A methionine, flanked by an alanine and lying about a helical turn from a histidine, is the most distinctive residue of this site on a DUF1877 domain-containing protein from Micromonosporaceae. A second helix, rich in small side chains, completes the surface. The binder is an antibody Fv with a heavy chain (HC) and a light chain (LC). All structures are computed rather than measured, and every change in binding reflects how a structure prediction model scores that variant's interface.

Target sequence: MWGSAAARSLGATFLPQLADITEENRGNLQVPPDRLGAFGQECTLLAENVDHLSAMTGYDRDRILHYLTNMQNAIERAKTVGGGIIIW

Starting Fv: VH: QVQLKESGPGLVAPSQSLSITCTVSGLSLTDYDINWVRQPPGKGLEWLGMIFHNGVTAYNSTLKSRLSISKDNSKSQIFLKMNSLQTIDDARYYCVREEFGKFKFDYWGQGTLVTVSA VL: QAVVTQESALTTSPGETVTLTCRSSTGAVTKLNKANWVQEKPDHLFTGLIGATDKRIPGVPARFSGSLIGDKAALTITGAQTEDEAIYFCALLHNEQYVFGGGTKLTVL

Structure prediction before any mutation:
Amino acid sequence: MWGSAAARSLGATFLPQLADITEENRGNLQVPPDRLGAFGQECTLLAENVDHLSAMTGYDRDRILHYLTNMQNAIERAKTVGGGIIIW
Amino acid sequence: QVQLKESGPGLVAPSQSLSITCTVSGLSLTDYDINWVRQPPGKGLEWLGMIFHNGVTAYNSTLKSRLSISKDNSKSQIFLKMNSLQTIDDARYYCVREEFGKFKFDYWGQGTLVTVSA
Amino acid sequence: QAVVTQESALTTSPGETVTLTCRSSTGAVTKLNKANWVQEKPDHLFTGLIGATDKRIPGVPARFSGSLIGDKAALTITGAQTEDEAIYFCALLHNEQYVFGGGTKLTVL
Repeated sequence: MWGSAAARSLGATFLPQLADITEENRGNLQVPPDRLGAFGQECTLLAENVDHLSAMTGYDRDRILHYLTNMQNAIERAKTVGGGIIIW
Repeated sequence: QVQLKESGPGLVAPSQSLSITCTVSGLSLTDYDINWVRQPPGKGLEWLGMIFHNGVTAYNSTLKSRLSISKDNSKSQIFLKMNSLQTIDDARYYCVREEFGKFKFDYWGQGTLVTVSA
Repeated sequence: QAVVTQESALTTSPGETVTLTCRSSTGAVTKLNKANWVQEKPDHLFTGLIGATDKRIPGVPARFSGSLIGDKAALTITGAQTEDEAIYFCALLHNEQYVFGGGTKLTVL
């Protein structure tokens, strides 16, 4: 889902990394504190276009929104403590 | 007055590569997606792939290993390259416009005939 | 691998209502499949009619409409005209790919 052409066509660059298995990232996403704002904006953009993502990928609309909401909540918690995020 | 026009080689030898150019007018490629579709003689349509407004591509999974789609926004041109042609690739090749997020094939080119033969 | 199926041929008369259908092998067609309807006339002239299931493309006559009927996408021509004699293709969106049906030859007698 996150490595889809649909996500990339919307301009996503953070979440697609979860699908890109490289020697350096090993299929995880690491977002340092100074990049949390940009990642939050990406999650908001994808949530605003959830119907497009759902149509292109066939994934359930509400499940996509649920995952994006969880990431936005994690971003806000990380900002509160001045930390970054790692997602596997 | 949106127009799309395909230009290709006409005749291609077996095992060689195909290059087709779609030239567009009356639109900006930064605002629209372009699809490639083909029709073998006497048969139906087959979707080949697309290039999104931002340059991301998607391909027909059965053909993906042989296809490459690219574009030059400043020249208003989209390019289809297909490798390892065989006679089953005989077709009229079309470029087709789609507004991003609208899922509508609204403007079609006239198509260019490609024949794979000696 | 989705297979999209259309009637091979249909015959109608001027003034009658005719409905063409588009079925998917993967299950019921929904709005997520973003059905497109395209008309082919001689010589290889393709015109988009309907996209996103039910959205008429600007400039297309109002007699053409798209819908979902049961588990299929449908193109309805209300008050068919002789110039509507053509081949009609549907395309359905599956996993970031469009899949075309085999086309329906519509004859208007």

Numbering is sequential along each chain, and residues without an HC or LC label belong to the target. Each mutant is made from, and compared with, the best design so far, called the reference.

Initially, HC F52, H53, N54, V56 and F100 gather around S9, while HC F103 and LC L32, K34 and L93 cover the stretch from H52 to M56. LC E96 bridges the two helices.

## Mutant 1

V to I at HC position 56, G to L at HC position 101 and K to N at LC position 55 are together predicted to be neutral. The isoleucine covers A5, R8 and S9 as valine does. HC L101 reaches H52, which glycine only grazes, but HC F100 loses that contact, so one gain may offset one loss. LC position 55 makes no lasting contact.

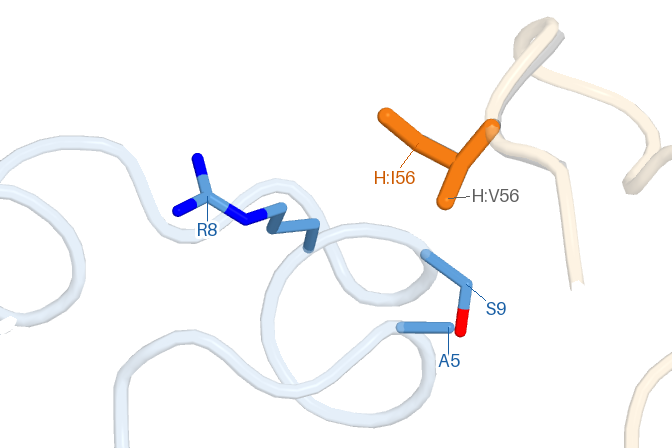
V to I at HC position 56 beside A5, R8 and S9, with the old side chain gray, the new one orange and target residues blue. In every panel, a dashed line is a polar contact in that particular model; the discussion ignores those that don't recur across predictions.

## Mutant 2

With F to L at HC position 52, L to R at LC position 32 and N to D at LC position 95, the mutant ranks far lower. No reliable complex is modelled. In the reference, HC F52 rests on S9, LC L32 rests on A55, and LC N95 skims M56 and T57. Losing the aromatic ring or introducing either charge could be responsible.

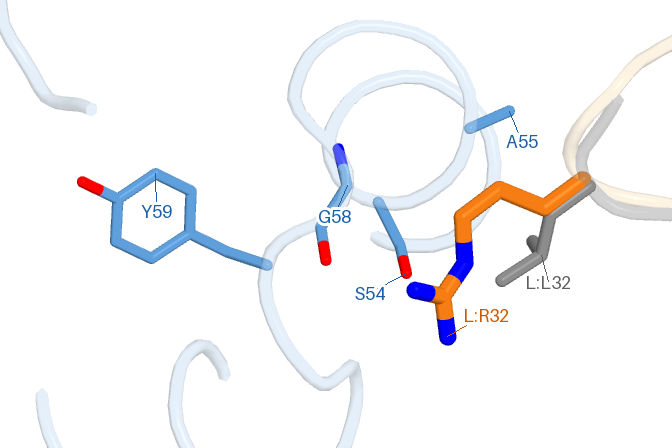
L to R at LC position 32, superimposed on the reference pose, near S54, A55, G58 and Y59.

## Mutant 3

V to I at HC position 56 with G to L at HC position 101 leaves the ranking essentially unchanged. The isoleucine preserves valine's contacts, and H52 again passes from HC F100 to HC L101. Comparison with mutant 1 suggests that the mutation at LC position 55 contributes little.

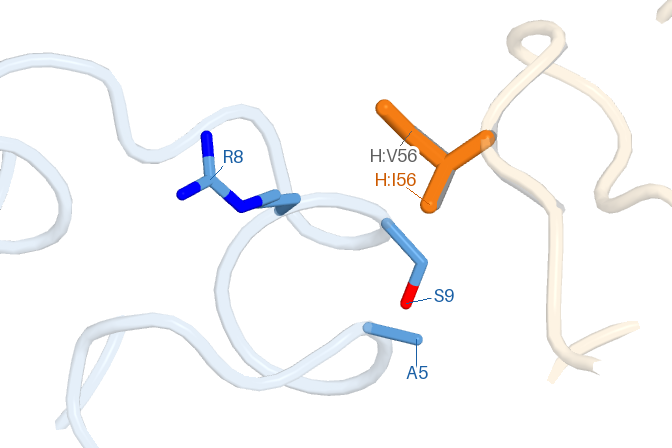
V to I at HC position 56, with A5, R8 and S9.

## Mutant 4

Combining F to V at HC position 52, L to W at LC position 93 and E to D at LC position 96 is predicted to be strongly deleterious. The binder's placement becomes uncertain. LC E96 normally hydrogen bonds to the backbone of A5 and A6, which a shorter aspartate may not reach. Tryptophan could also crowd A55 and M56, and valine offers S9 less surface.

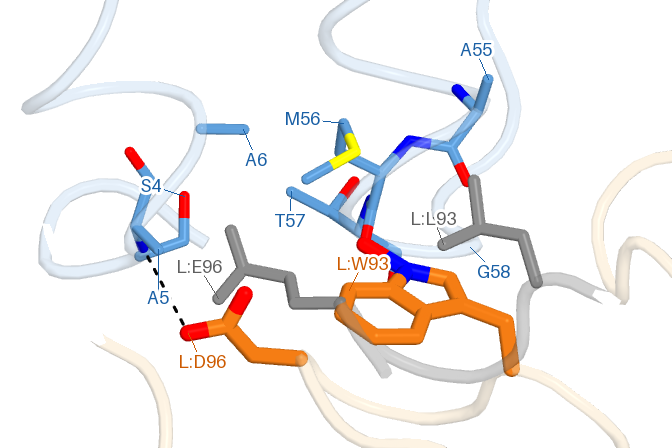
E to D at LC position 96 and L to W at LC position 93, amid S4 to A6 and A55 to G58.

## Mutant 5

The modelled interface deteriorates sharply with F to W at HC position 52, L to E at LC position 93 and E to M at LC position 96. No dependable pose emerges. The mutations enlarge the ring beside S9, put a charge where leucine meets nonpolar A55 and M56, and remove the carboxylate near A5 and A6. Any of these might suffice.

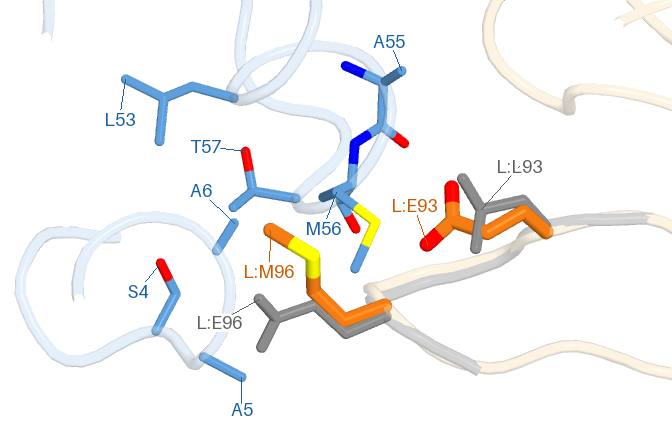
E to M at LC position 96 and L to E at LC position 93, overlaid on the reference pose, near S4 to A6 and A55 to T57.

## Mutant 6

L to N at LC position 32 with N to L at LC position 95 is predicted to be beneficial. The asparagine lies against A55 as leucine does, and LC position 95 still only brushes M56 and T57, so the contacts do not explain the gain. Both mutations pass into the new reference.

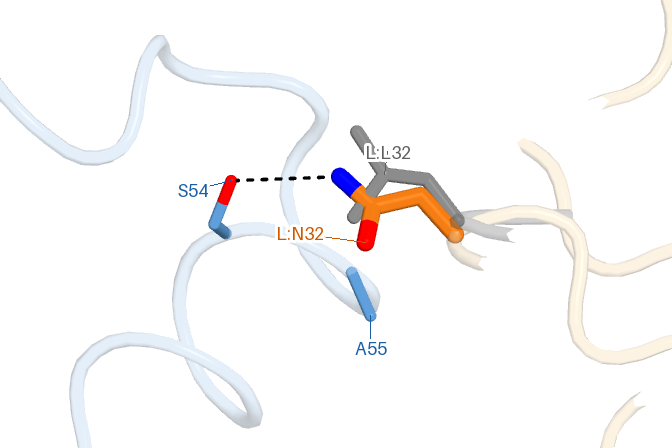
L to N at LC position 32, beside S54 and A55.

## Mutant 7

A mutant carrying V to I at HC position 56, G to L at HC position 101 and I to V at LC position 57 ranks level with the reference. The isoleucine keeps A5, R8 and S9, and HC L101 replaces HC F100 at H52. LC position 57 has no steady partner on the target. None of these mutations is retained.

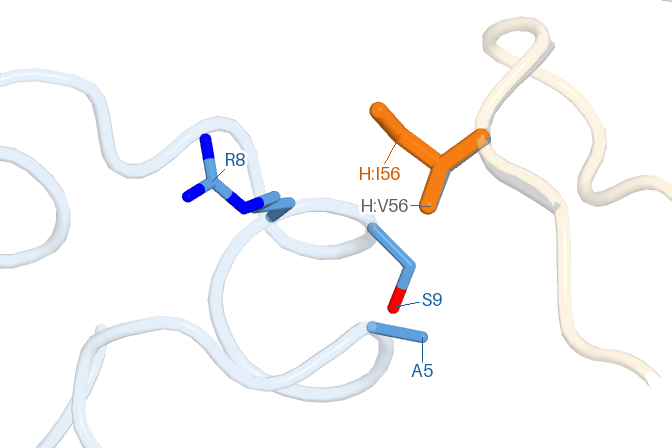
V to I at HC position 56, facing A5, R8 and S9.

## Mutant 8

Three LC mutations, N to K at position 32, N to H at position 33 and L to I at position 93, give a design predicted to bind more weakly. The lysine keeps A55 and adds a hydrogen bond to the G58 backbone, whereas the isoleucine keeps M56 but gives up A55. LC position 33 stays outside the interface. The cause is unresolved, but an added hydrogen bond evidently does not guarantee a higher rank.

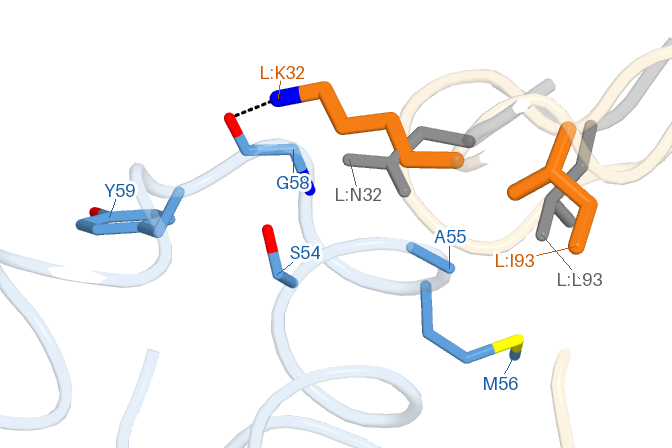
N to K at LC position 32 and L to I at LC position 93, with S54, A55, M56, G58 and Y59.

## Mutant 9

F to E at HC position 103 with L to E at LC position 93 is far inferior by the score. The complex cannot be modelled with confidence. Both original side chains lie against M56, with HC F103 also meeting H52 and LC L93 meeting A55. Carboxylates are costly to strip of water and probably suit this largely nonpolar patch poorly.

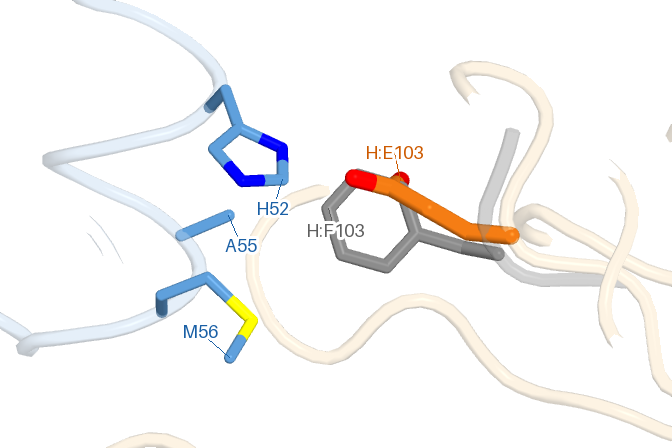
F to E at HC position 103, placed on the reference pose, against H52, A55 and M56.

## Mutant 10

V to I at HC position 56 and K to N at LC position 55 make no appreciable difference to predicted binding. Here the isoleucine touches A5 and R8 but not S9, suggesting that this particular contact is dispensable. LC position 55 again has no steady contact.

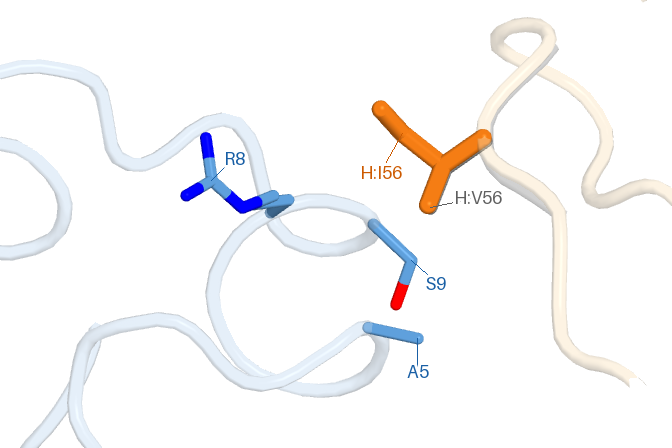
V to I at HC position 56, alongside A5, R8 and S9.

## Mutant 11

Pairing F to W at HC position 52 with E to L at LC position 96 ranks far lower. No credible pose remains. In the reference, LC E96 lies against S4, A5, M56 and T57. Leucine could preserve its main-chain hydrogen bond with M56, but cannot offer a polar side chain to the backbone of A5 and A6. The bulkier ring at S9 is an equally plausible cause.

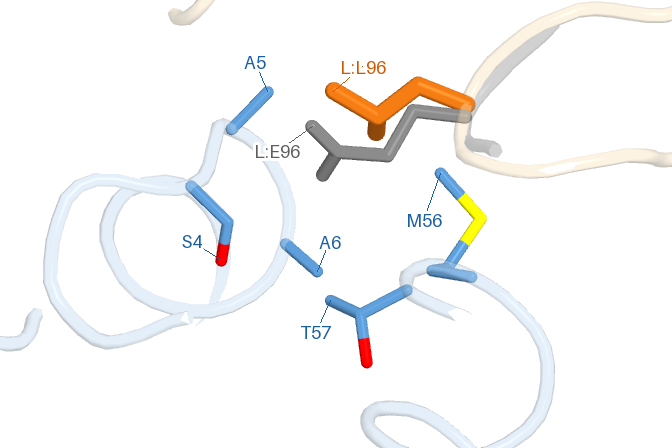
E to L at LC position 96, superimposed on the reference pose, among S4, A5, A6, M56 and T57.

## Mutant 12

N to G at HC position 54 with N to D at LC position 32 is predicted to weaken binding greatly. The model finds no convincing arrangement. HC N54 ordinarily hydrogen bonds to the backbone of R8 and S9, and glycine has no side chain to take its place. Aspartate, meanwhile, brings a negative charge to the contact with A55.

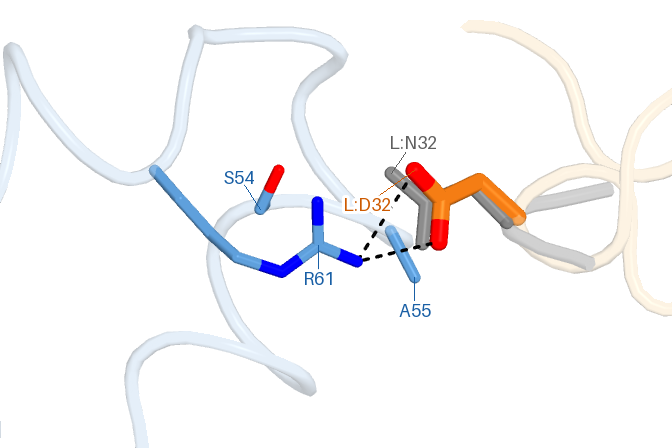
N to D at LC position 32, near S54, A55 and R61.

## Mutant 13

Three HC mutations, F to D at position 52, F to Y at position 100 and G to P at position 101, are predicted to be highly deleterious. The pose is again unreliable. Aspartate removes a ring from S9, tyrosine adds a hydroxyl to the ring that meets S9, L10 and H52, and proline may constrain CDR-H3. Their effects cannot be separated.

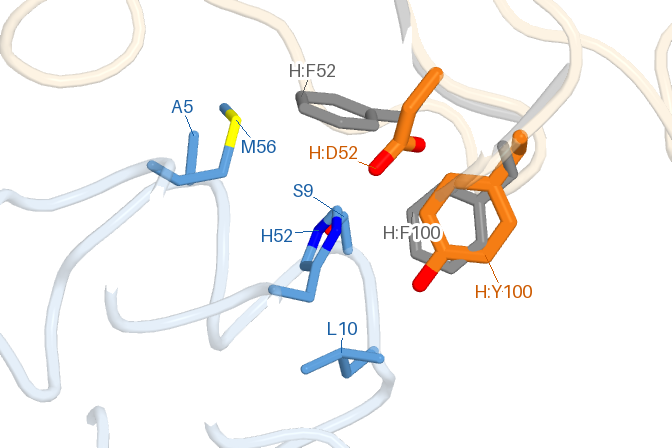
F to Y at HC position 100 and F to D at HC position 52, overlaid on the reference pose, with A5, S9, L10, H52 and M56.

## Mutant 14

With D to N at HC position 31, G to L at HC position 101 and L to I at LC position 93, the modelled interface improves. HC position 31 makes no steady contact, and HC L101 takes over H52 from HC F100. LC I93 keeps M56 and releases A55, which HC F103 now reaches, while LC N32 gains hydrogen bonds to the backbone of S54 and A55.

This repacking may underlie the gain. No single mutation earns the credit, particularly as HC L101 appears earlier in neutral mutants and LC I93 in an inferior one. All three enter the reference.

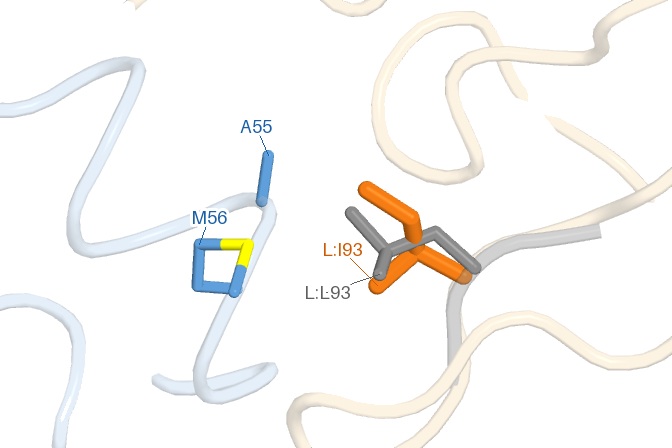
L to I at LC position 93, beside A55 and M56.

## Mutant 15

L to E at HC position 101, F to Y at HC position 103 and N to F at LC position 32 yield a mutant predicted to bind far more weakly. HC E101 still meets H52, and HC F100 returns to it. HC Y103 hydrogen bonds to H52 but leaves A55 and M56. LC F32 rests on A55 without asparagine's hydrogen bonds to that residue and S54. Extra contact with H52 apparently fails to repay these losses.

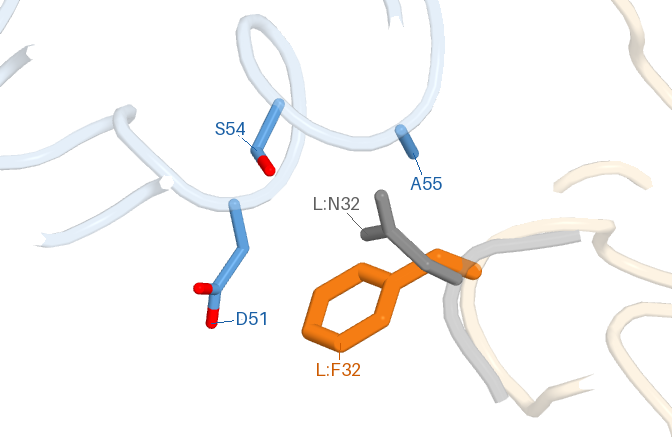
N to F at LC position 32, with D51, S54 and A55.

## Mutant 16

N to Y at HC position 54 together with F to W at HC position 103 is markedly inferior by the score. The binder shifts: HC Y54 bonds to H52 instead of R8 and S9, and HC W103 bonds to the A55 backbone while losing H52 and M56. HC F52 moves from S9 to H52, A55 and M56, HC H53 loses S9, and HC V56 loses A5. The larger rings seem incompatible with the original grip on both helices.

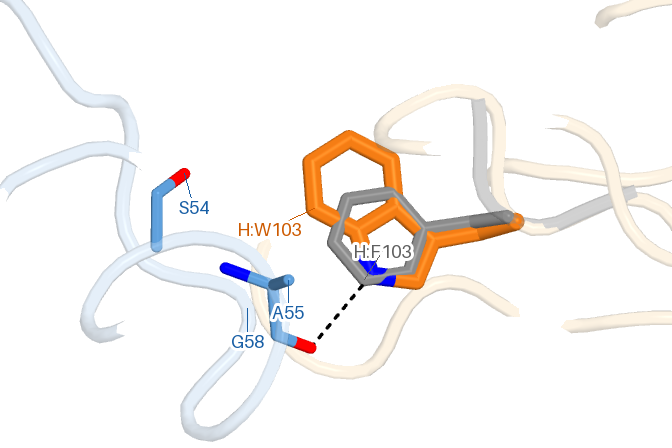
F to W at HC position 103, with the old binder laid onto the new pose, near S54, A55 and G58.

## Mutant 17

D to V at HC position 33, V to I at HC position 56 and A to V at LC position 35 produce a design that ranks higher. Neither new valine steadily touches the target, and the isoleucine keeps A5, R8 and S9. HC M50 now packs against M56, while HC H53 loses its hydrogen bond to S9. Since the mutants carrying HC I56 are otherwise neutral, the valines may act indirectly by reshaping the binding surface. All three mutations are kept.

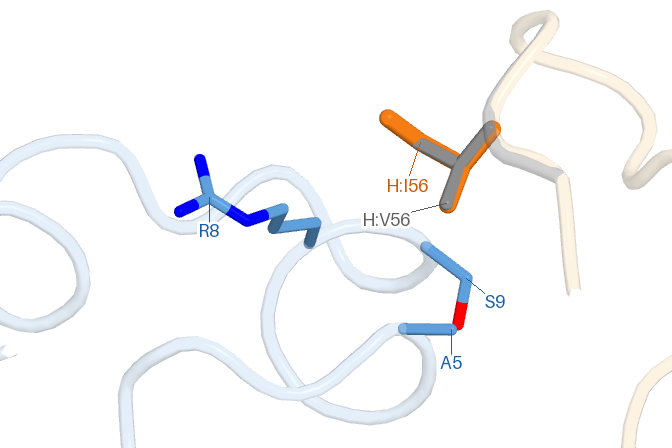
V to I at HC position 56, next to A5, R8 and S9.

## What the predictions favor

Mutant 17 is the best design overall, ranking far above the start with a confidently modelled interface. It carries HC N31, V33, I56 and L101 and LC N32, V35, I93 and L95.

Final Fv: VH: QVQLKESGPGLVAPSQSLSITCTVSGLSLTNYVINWVRQPPGKGLEWLGMIFHNGITAYNSTLKSRLSISKDNSKSQIFLKMNSLQTIDDARYYCVREEFLKFKFDYWGQGTLVTVSA VL: QAVVTQESALTTSPGETVTLTCRSSTGAVTKNNKVNWVQEKPDHLFTGLIGATDKRIPGVPARFSGSLIGDKAALTITGAQTEDEAIYFCALIHLEQYVFGGGTKLTVL

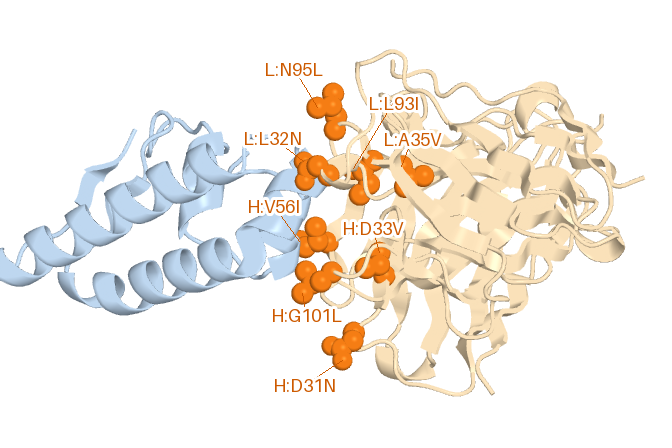
The final complex, with the target pale blue, the binder pale orange and side chains that differ from the start as orange spheres.

The predictions favor nonpolar packing around M56, supplied by HC M50, HC F103 and LC I93, with polar groups bonding to the target's backbone nearby. These are asparagine at LC position 32 for S54 and A55, asparagine at HC position 54 for R8 and S9, and glutamate at LC position 96 for A5 and A6. LC K34 adds a salt bridge to D51, although no mutant tests it.

Phenylalanines at HC positions 52 and 100 cover S9, with the latter also reaching L10. HC position 56 accepts valine or isoleucine, and leucine at HC position 101 is accommodated against H52.

The predictions disfavor acidic replacements at HC position 103 or LC position 93, larger rings at HC position 103, charged or aromatic residues at LC position 32, and any tested replacement of HC F52, HC N54 or LC E96. Because these mutations always occur in combination, each warning remains an inference.